Scientist: The target is the Eaf protein of a Salmonella phage: MSNIDKLNDHELVDLKRDIERELKRRAEGPKITTYYVVSCITDAQHFTDMDCALRCLKRVTEDLMEWVAESPENRDYVNRCTGIVGAKLQVEEMNLDHFNMCVAEKYFDDICYPPETAQ

The starting binder is an antibody Fv: VH: QVQLVQSGAEVKKPGASVKVSCKAFGYTFTDNDIHWVRQAPGQGLEWVGWINPDSGETNYAQKFQGRVTMTRDTSISTAYMELSRLRSDDTAVYYCARRLYWFTGLAIWGQGTMVTVSS VL: DIQMTQSPSSVSASVGDRVTIACRASESISKSLNWYQQRPGKAPQLLIYAASILQSGVPSRFSGSGSGTDFTLTINSLQPEDFATYYCQQDYSRRWTFGGGTKLEIK

Modelled complex:
Amino acid sequence: MSNIDKLNDHELVDLKRDIERELKRRAEGPKITTYYVVSCITDAQHFTDMDCALRCLKRVTEDLMEWVAESPENRDYVNRCTGIVGAKLQVEEMNLDHFNMCVAEKYFDDICYPPETAQ
Amino acid sequence: QVQLVQSGAEVKKPGASVKVSCKAFGYTFTDNDIHWVRQAPGQGLEWVGWINPDSGETNYAQKFQGRVTMTRDTSISTAYMELSRLRSDDTAVYYCARRLYWFTGLAIWGQGTMVTVSS
Amino acid sequence: DIQMTQSPSSVSASVGDRVTIACRASESISKSLNWYQQRPGKAPQLLIYAASILQSGVPSRFSGSGSGTDFTLTINSLQPEDFATYYCQQDYSRRWTFGGGTKLEIK
Repeated sequence: MSNIDKLNDHELVDLKRDIERELKRRAEGPKITTYYVVSCITDAQHFTDMDCALRCLKRVTEDLMEWVAESPENRDYVNRCTGIVGAKLQVEEMNLDHFNMCVAEKYFDDICYPPETAQ
Repeated sequence: QVQLVQSGAEVKKPGASVKVSCKAFGYTFTDNDIHWVRQAPGQGLEWVGWINPDSGETNYAQKFQGRVTMTRDTSISTAYMELSRLRSDDTAVYYCARRLYWFTGLAIWGQGTMVTVSS
Repeated sequence: DIQMTQSPSSVSASVGDRVTIACRASESISKSLNWYQQRPGKAPQLLIYAASILQSGVPSRFSGSGSGTDFTLTINSLQPEDFATYYCQQDYSRRWTFGGGTKLEIK
């Protein structure tokens, strides 16, 4: 419990400002958005739209299948991995301000995977 | 067999533009990005950018923003790189290249096109 | 942009030697690191991708290792045809960058 009645006027003003700052922070809250990551062997591509990410996942899966079929060395690589060597889609979160910066910097790969009607 | 065949050597004056072509054989041209990499005489490799042949979207190294334009003609399976406002330090061999699979590096390279910029 | 630093810039070695070339990224690139060999007058050739996977047709004396920021290319039992310049290159970010190269000279 705060001993508020023992604070001098300057301490009360400081405390009021700290309280107002914290209440403002709570009212604004963290603004979070999701994005998608497709990985296969490497961490490679990031998306704002799930349909774009799914088209990427299809492509990298097809590439993995062809790569495994290409040579015995590639099959041996998969066999030596004690886990799954495969394509995956993950959902991630980031702060909205960071997300908007990433959009401005062309971080996301959505434009490389247009809708199937063009394909 | 998959291959990339580039246009012939060019000699240009400072201030001019050059357009190098890269014709693809042995695969579906729209399936893979075409990357451009240059190498000045006696110097290292320098990534210029890529084009997605399906969508036409491009991504350029910062150094070349505003001076390079990458295009393609899907009817003849050909990618182009145009560099404007040429300077003597743009003298280089210009390569087109592509990945073999989504997670590989540049496995397929054109033969290179020498561009000489001299006054 | 991610800076790629290779060392040494050149190395002289004898046939049969083991040679190690280093590549350092200015920030983590996970395993998104490729190695190329370029012989004089020729286009570069991919040797290794994803830090450690040999491209088809590359002799097993070549190997790669590393993750994050520090990577190495190793050539065991150096052969005369290995005289070339070697480049690392990151494909982690949308803007790719190459290392400055390492020239390997045979004594």

Where do they meet?

Colleague: The target's site includes a helical face carrying Arg59, Asp63, Trp67 and Glu70, a strand-and-loop stretch from Ser39 to Gln45, and a mostly looped segment from Lys106 to Pro114. Numbering is sequential along each chain, not by an antibody scheme. All the structures and outcomes here are computed, so they are plausible but unconfirmed by experiment.

Scientist: What does heavy-chain Trp102Phe do?

Colleague: Predicted affinity falls. This CDR-H3 tryptophan rests against the target's Gln45, Cys56 and Val60, while its backbone hydrogen-bonds to Asp63. With phenylalanine, the antibody cannot be placed reliably. The smaller ring may leave too much of that surface uncovered.

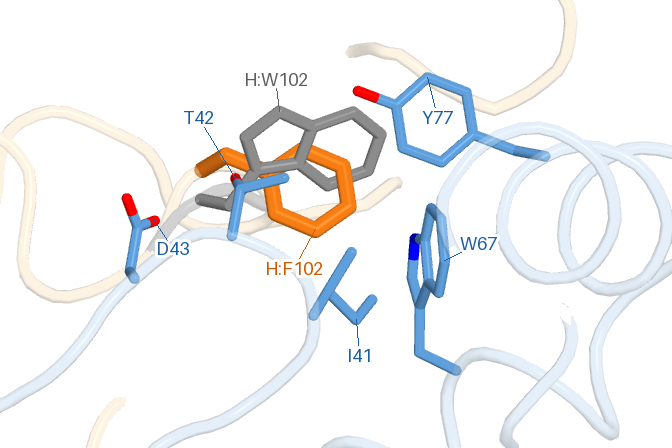
Heavy-chain Trp102Phe, with the old binder overlaid on the new pose, shows the old side chain in gray, the new in orange, and target residues including Ile41 and Trp67 in blue. Dashes in these pictures mark polar contacts in a single prediction; the text follows the consensus of the predictions, so the two can differ.

Scientist: And light-chain Arg94Glu?

Colleague: Predicted binding is weaker. The arginine, in CDR-L3, lies against target Tyr107 and forms a salt bridge with Asp109. Glutamate would probably repel that aspartate, though the variant has no dependable pose to show it.

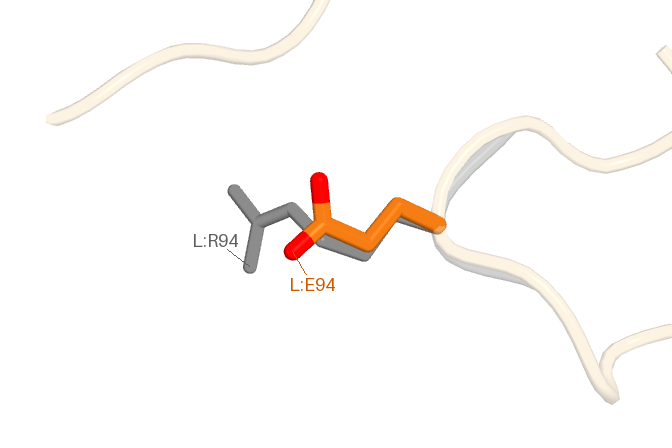
Light-chain Arg94Glu is shown with the old binder overlaid on the new pose and no target residue within drawing range.

Scientist: How does heavy-chain Trp102Pro fare?

Colleague: It is a poorer predicted binder, with an uncertain placement. Proline lacks the broad ring that meets target Gln45, Cys56 and Val60. It also restricts the backbone and has no amide hydrogen, which could disrupt the bond to Asp63.

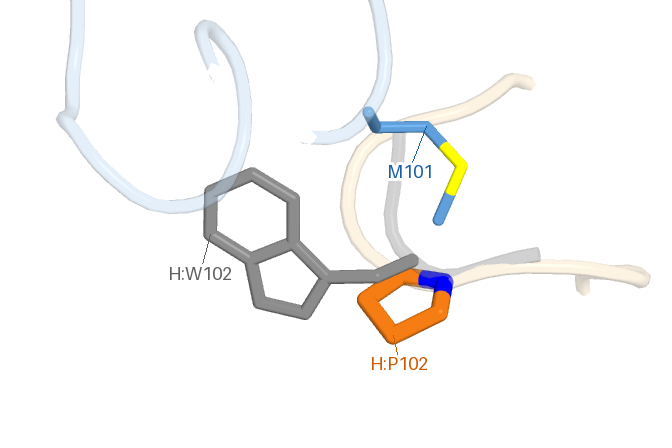
Heavy-chain Trp102Pro appears with target Met101, the old binder overlaid on the new pose.

Scientist: What about heavy-chain Trp102Tyr?

Colleague: That swap is predicted to be harmful, and again no clear pose emerges. Tyrosine is aromatic and can donate a hydrogen bond, yet that is not enough. Together, these substitutions suggest that the site suits the size and shape of tryptophan's double ring.

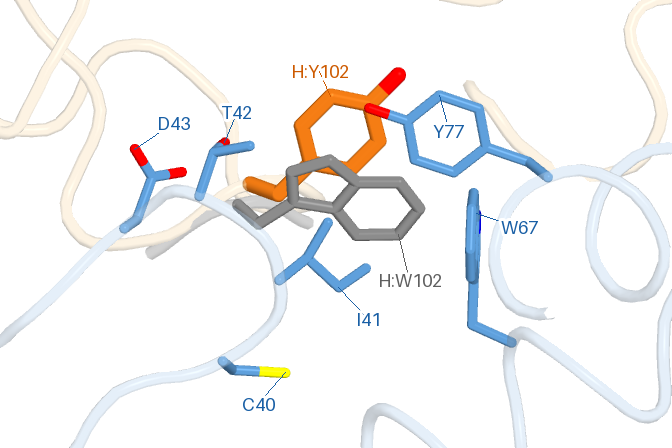
Heavy-chain Trp102Tyr appears with target Ile41, Asp43 and Trp67, the old binder overlaid on the new pose.

Scientist: Next door, what happens with heavy-chain Phe103Pro?

Colleague: The variant is predicted to bind worse. Phenylalanine nestles among the target's Cys40, Ile41, Asp63, Leu64 and Trp67, a largely hydrophobic patch. Proline probably sacrifices that packing and may reshape the loop, but its own contacts are unresolved.

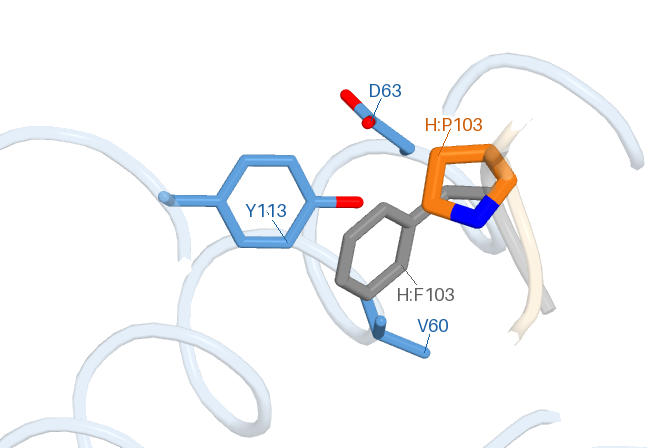
Heavy-chain Phe103Pro appears with target Val60, Asp63 and Tyr113, the old binder overlaid on the new pose.

Scientist: How does light-chain Arg94Tyr compare?

Colleague: Predicted affinity falls, so the starting design remains the running best. There is no trustworthy pose, but both this swap and the glutamate remove the positive charge facing target Asp109, which suggests that the salt bridge matters.

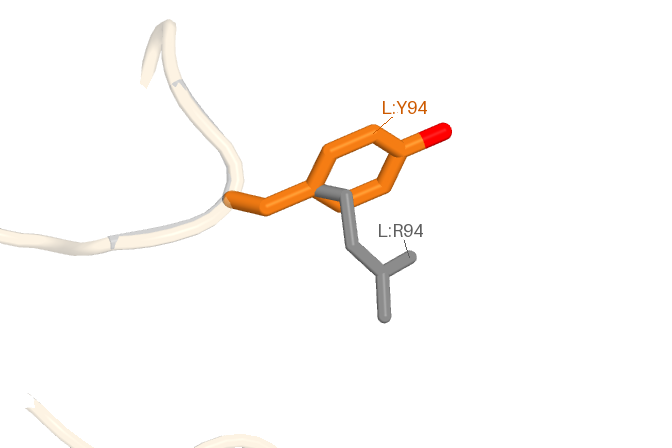
Light-chain Arg94Tyr is shown with the old binder overlaid on the new pose and no target residue near enough to draw.

Scientist: What does heavy-chain Leu100Lys change?

Colleague: Predicted affinity rises, and this becomes the running best. Leucine at this CDR-H3 position only grazes target Glu70, whereas lysine forms a salt bridge with it. Elsewhere, heavy-chain Arg99 gains a salt bridge to target Asp43, heavy-chain Trp102 meets that same aspartate, and heavy-chain Ser55 reaches target Ile111. Better charge pairing with this acidic surface is a likely explanation.

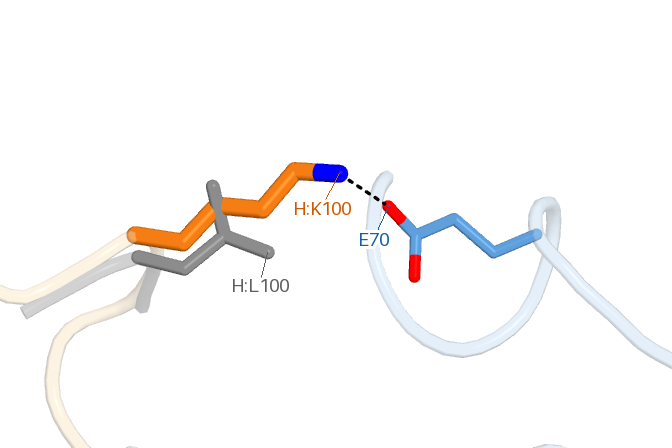
Heavy-chain Leu100Lys is drawn with target Glu70.

Scientist: On that background, what about heavy-chain Glu57Ile together with heavy-chain Tyr101Asn?

Colleague: Predicted binding is far weaker, and neither swap is kept. Beforehand, heavy-chain Glu57 in CDR-H2 touches target Ile111, and heavy-chain Tyr101 lies along the target helix at Asp63, Glu66, Trp67 and Glu70. Afterward, there is no credible placement. Losing the tyrosine's broad contact could be costly, but the two swaps cannot be judged separately.

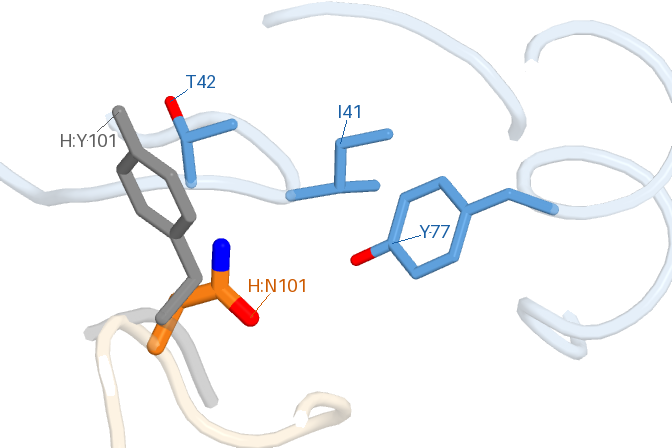
Heavy-chain Tyr101Asn appears with target Ile41, Thr42 and Tyr77, the old binder overlaid on the new pose.

Scientist: And heavy-chain Asn32Tyr together with heavy-chain Glu57Asn?

Colleague: This is a better predicted binder, and both swaps carry forward. Heavy-chain Asn32 in CDR-H1 has no consistent partner, while the longer tyrosine hydrogen-bonds to target Asp63. Heavy-chain position 57 trades packing against target Ile111 for a hydrogen bond to its backbone. Heavy-chain Asp31 also settles against target Arg59, although heavy-chain Asn52 loses its bond to the backbone of target Cys112. Either swap, or both, could account for the gain.

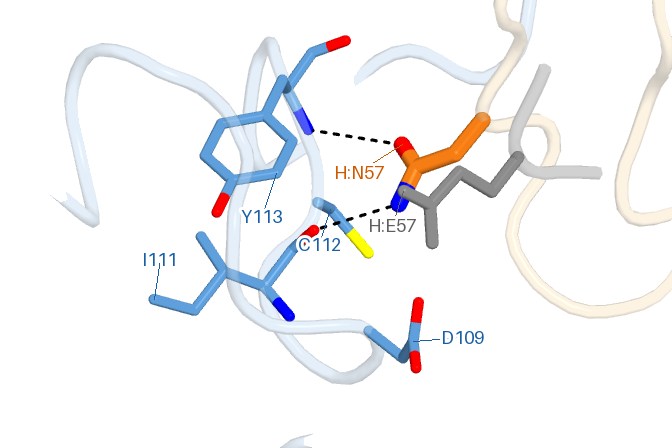
Heavy-chain Glu57Asn is drawn with target Asp109, Ile111, Cys112 and Tyr113.

Scientist: What comes of heavy-chain Asp54Ile?

Colleague: It is predicted to be helpful and joins the running best. The CDR-H2 aspartate makes no lasting contact, but isoleucine leans on target Pro114. A nonpolar side chain suits the proline ring, apparently enough to outweigh the lost packing between heavy-chain Asp31 and target Arg59.

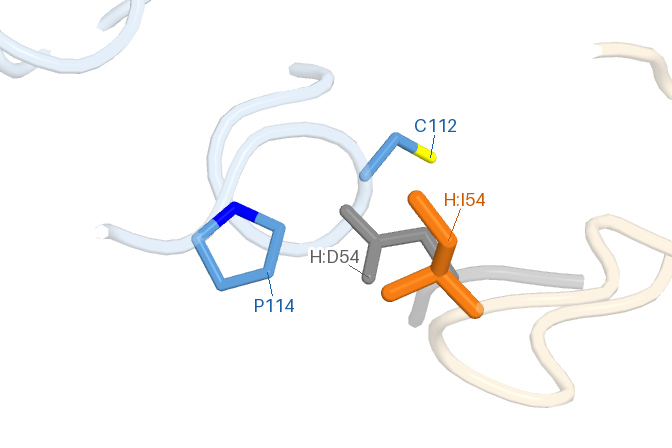
Heavy-chain Asp54Ile is drawn with target Cys112 and Pro114.

Scientist: How about heavy-chain Phe103Trp?

Colleague: It is predicted to bind worse, so phenylalanine stays. Tryptophan still meets target Cys40, Ile41, Asp63, Leu64 and Trp67, but lacks the contact that phenylalanine now makes with Asp43. Meanwhile, light-chain Arg94 gains contact with target Lys106, and light-chain Asp91 no longer sits near the like-charged target Asp43. Those shifts look favorable, so the contacts do not readily explain the result. The larger ring may simply fit less well.

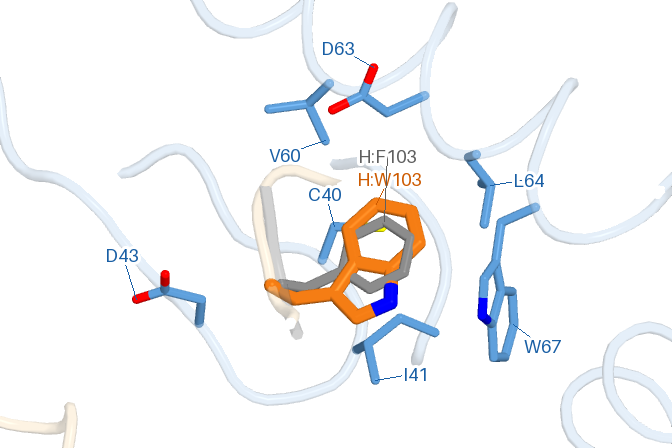
Heavy-chain Phe103Trp is drawn among target residues including Cys40, Ile41, Leu64 and Trp67.

Scientist: What is the effect of heavy-chain Asn57Trp?

Colleague: Predicted binding is slightly stronger, making this the running best. By this stage the asparagine only brushes target Lys106 and Ile111. Tryptophan lies across Ile111 and Cys112, and covering those nonpolar residues may provide the small advantage.

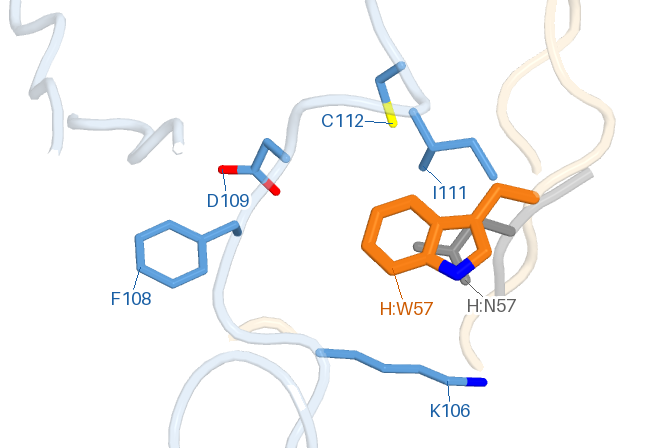
Heavy-chain Asn57Trp is drawn with target residues including Lys106, Ile111 and Cys112.

Scientist: And heavy-chain Phe103Arg?

Colleague: Predicted affinity falls sharply, and the antibody has no settled pose. A flexible, charged side chain is probably a poor replacement for the ring beside target Ile41, Leu64 and Trp67, even with aspartates nearby. Phenylalanine is retained.

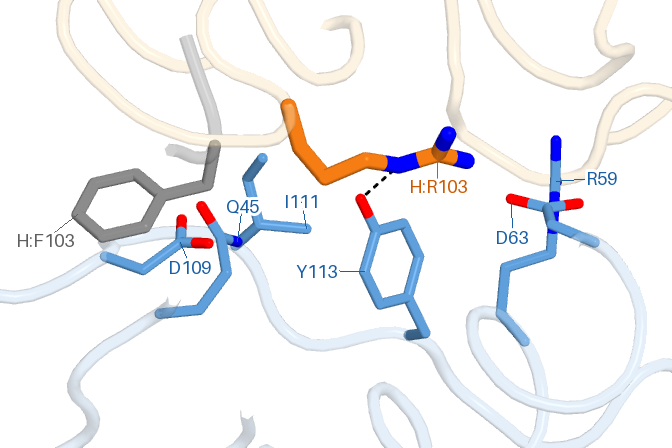
Heavy-chain Phe103Arg appears with target Gln45, Arg59, Asp63 and Asp109, the old binder overlaid on the new pose.

Scientist: What does heavy-chain Trp57Glu do?

Colleague: It is probably a poorer predicted binder, so tryptophan stays. Glutamate, the starting residue, still touches target Ile111 but gives up Cys112. That fits a modest benefit from broader nonpolar coverage, although the outcome is uncertain.

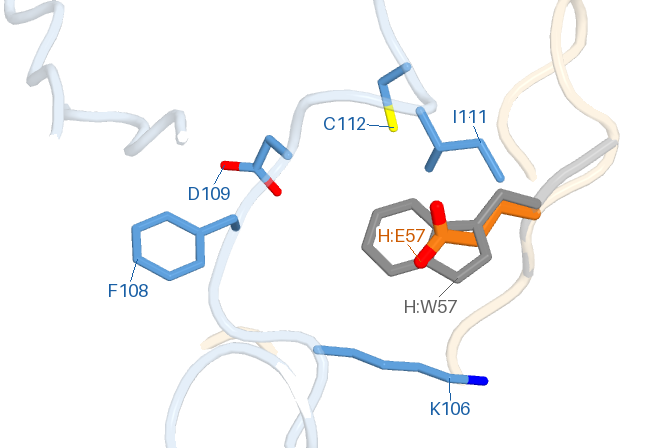
Heavy-chain Trp57Glu is drawn with target residues including Asp109, Ile111 and Cys112.

Scientist: Which variant is best overall?

Colleague: The one carrying heavy-chain Asn32Tyr, Asp54Ile, Glu57Trp and Leu100Lys, with the light chain unchanged. It is predicted to bind far better than the start, with moderate confidence in the modelled interface.

Its sequence is: VH: QVQLVQSGAEVKKPGASVKVSCKAFGYTFTDYDIHWVRQAPGQGLEWVGWINPISGWTNYAQKFQGRVTMTRDTSISTAYMELSRLRSDDTAVYYCARRKYWFTGLAIWGQGTMVTVSS VL: DIQMTQSPSSVSASVGDRVTIACRASESISKSLNWYQQRPGKAPQLLIYAASILQSGVPSRFSGSGSGTDFTLTINSLQPEDFATYYCQQDYSRRWTFGGGTKLEIK

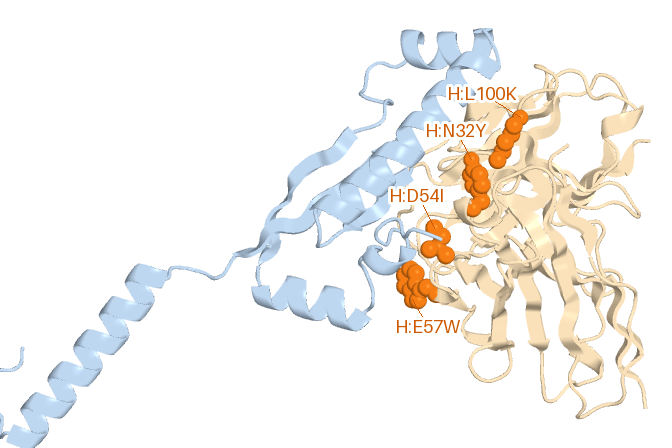
The whole final complex shows the target in pale blue and the binder in pale orange, with side chains that differ from the start as orange spheres.

Scientist: So what does this target want from a binder?

Colleague: The predictions favor an aromatic CDR-H3 core, with heavy-chain Trp102 and Phe103 spanning the target helix and the stretch around Cys40. Heavy-chain Tyr101 covers more of the helix, though its contribution is never isolated.

Around that core, they favor positive charges opposite the target's acids: heavy-chain Lys100 at Glu70, heavy-chain Arg99 at Asp43, and light-chain Arg94 at Asp109. In CDR-H2 they favor nonpolar side chains, with heavy-chain Ile54 against target Pro114 and, more modestly, heavy-chain Trp57 against target Ile111 and Cys112. Heavy-chain Tyr32 offers a hydrogen bond to target Asp63, though its support comes from a paired swap.

They disfavor removing or reversing the charge at light-chain 94, shrinking heavy-chain Trp102, or putting proline, arginine or tryptophan at heavy-chain 103. At those two core positions, even exchanging one aromatic ring for another weakens predicted binding.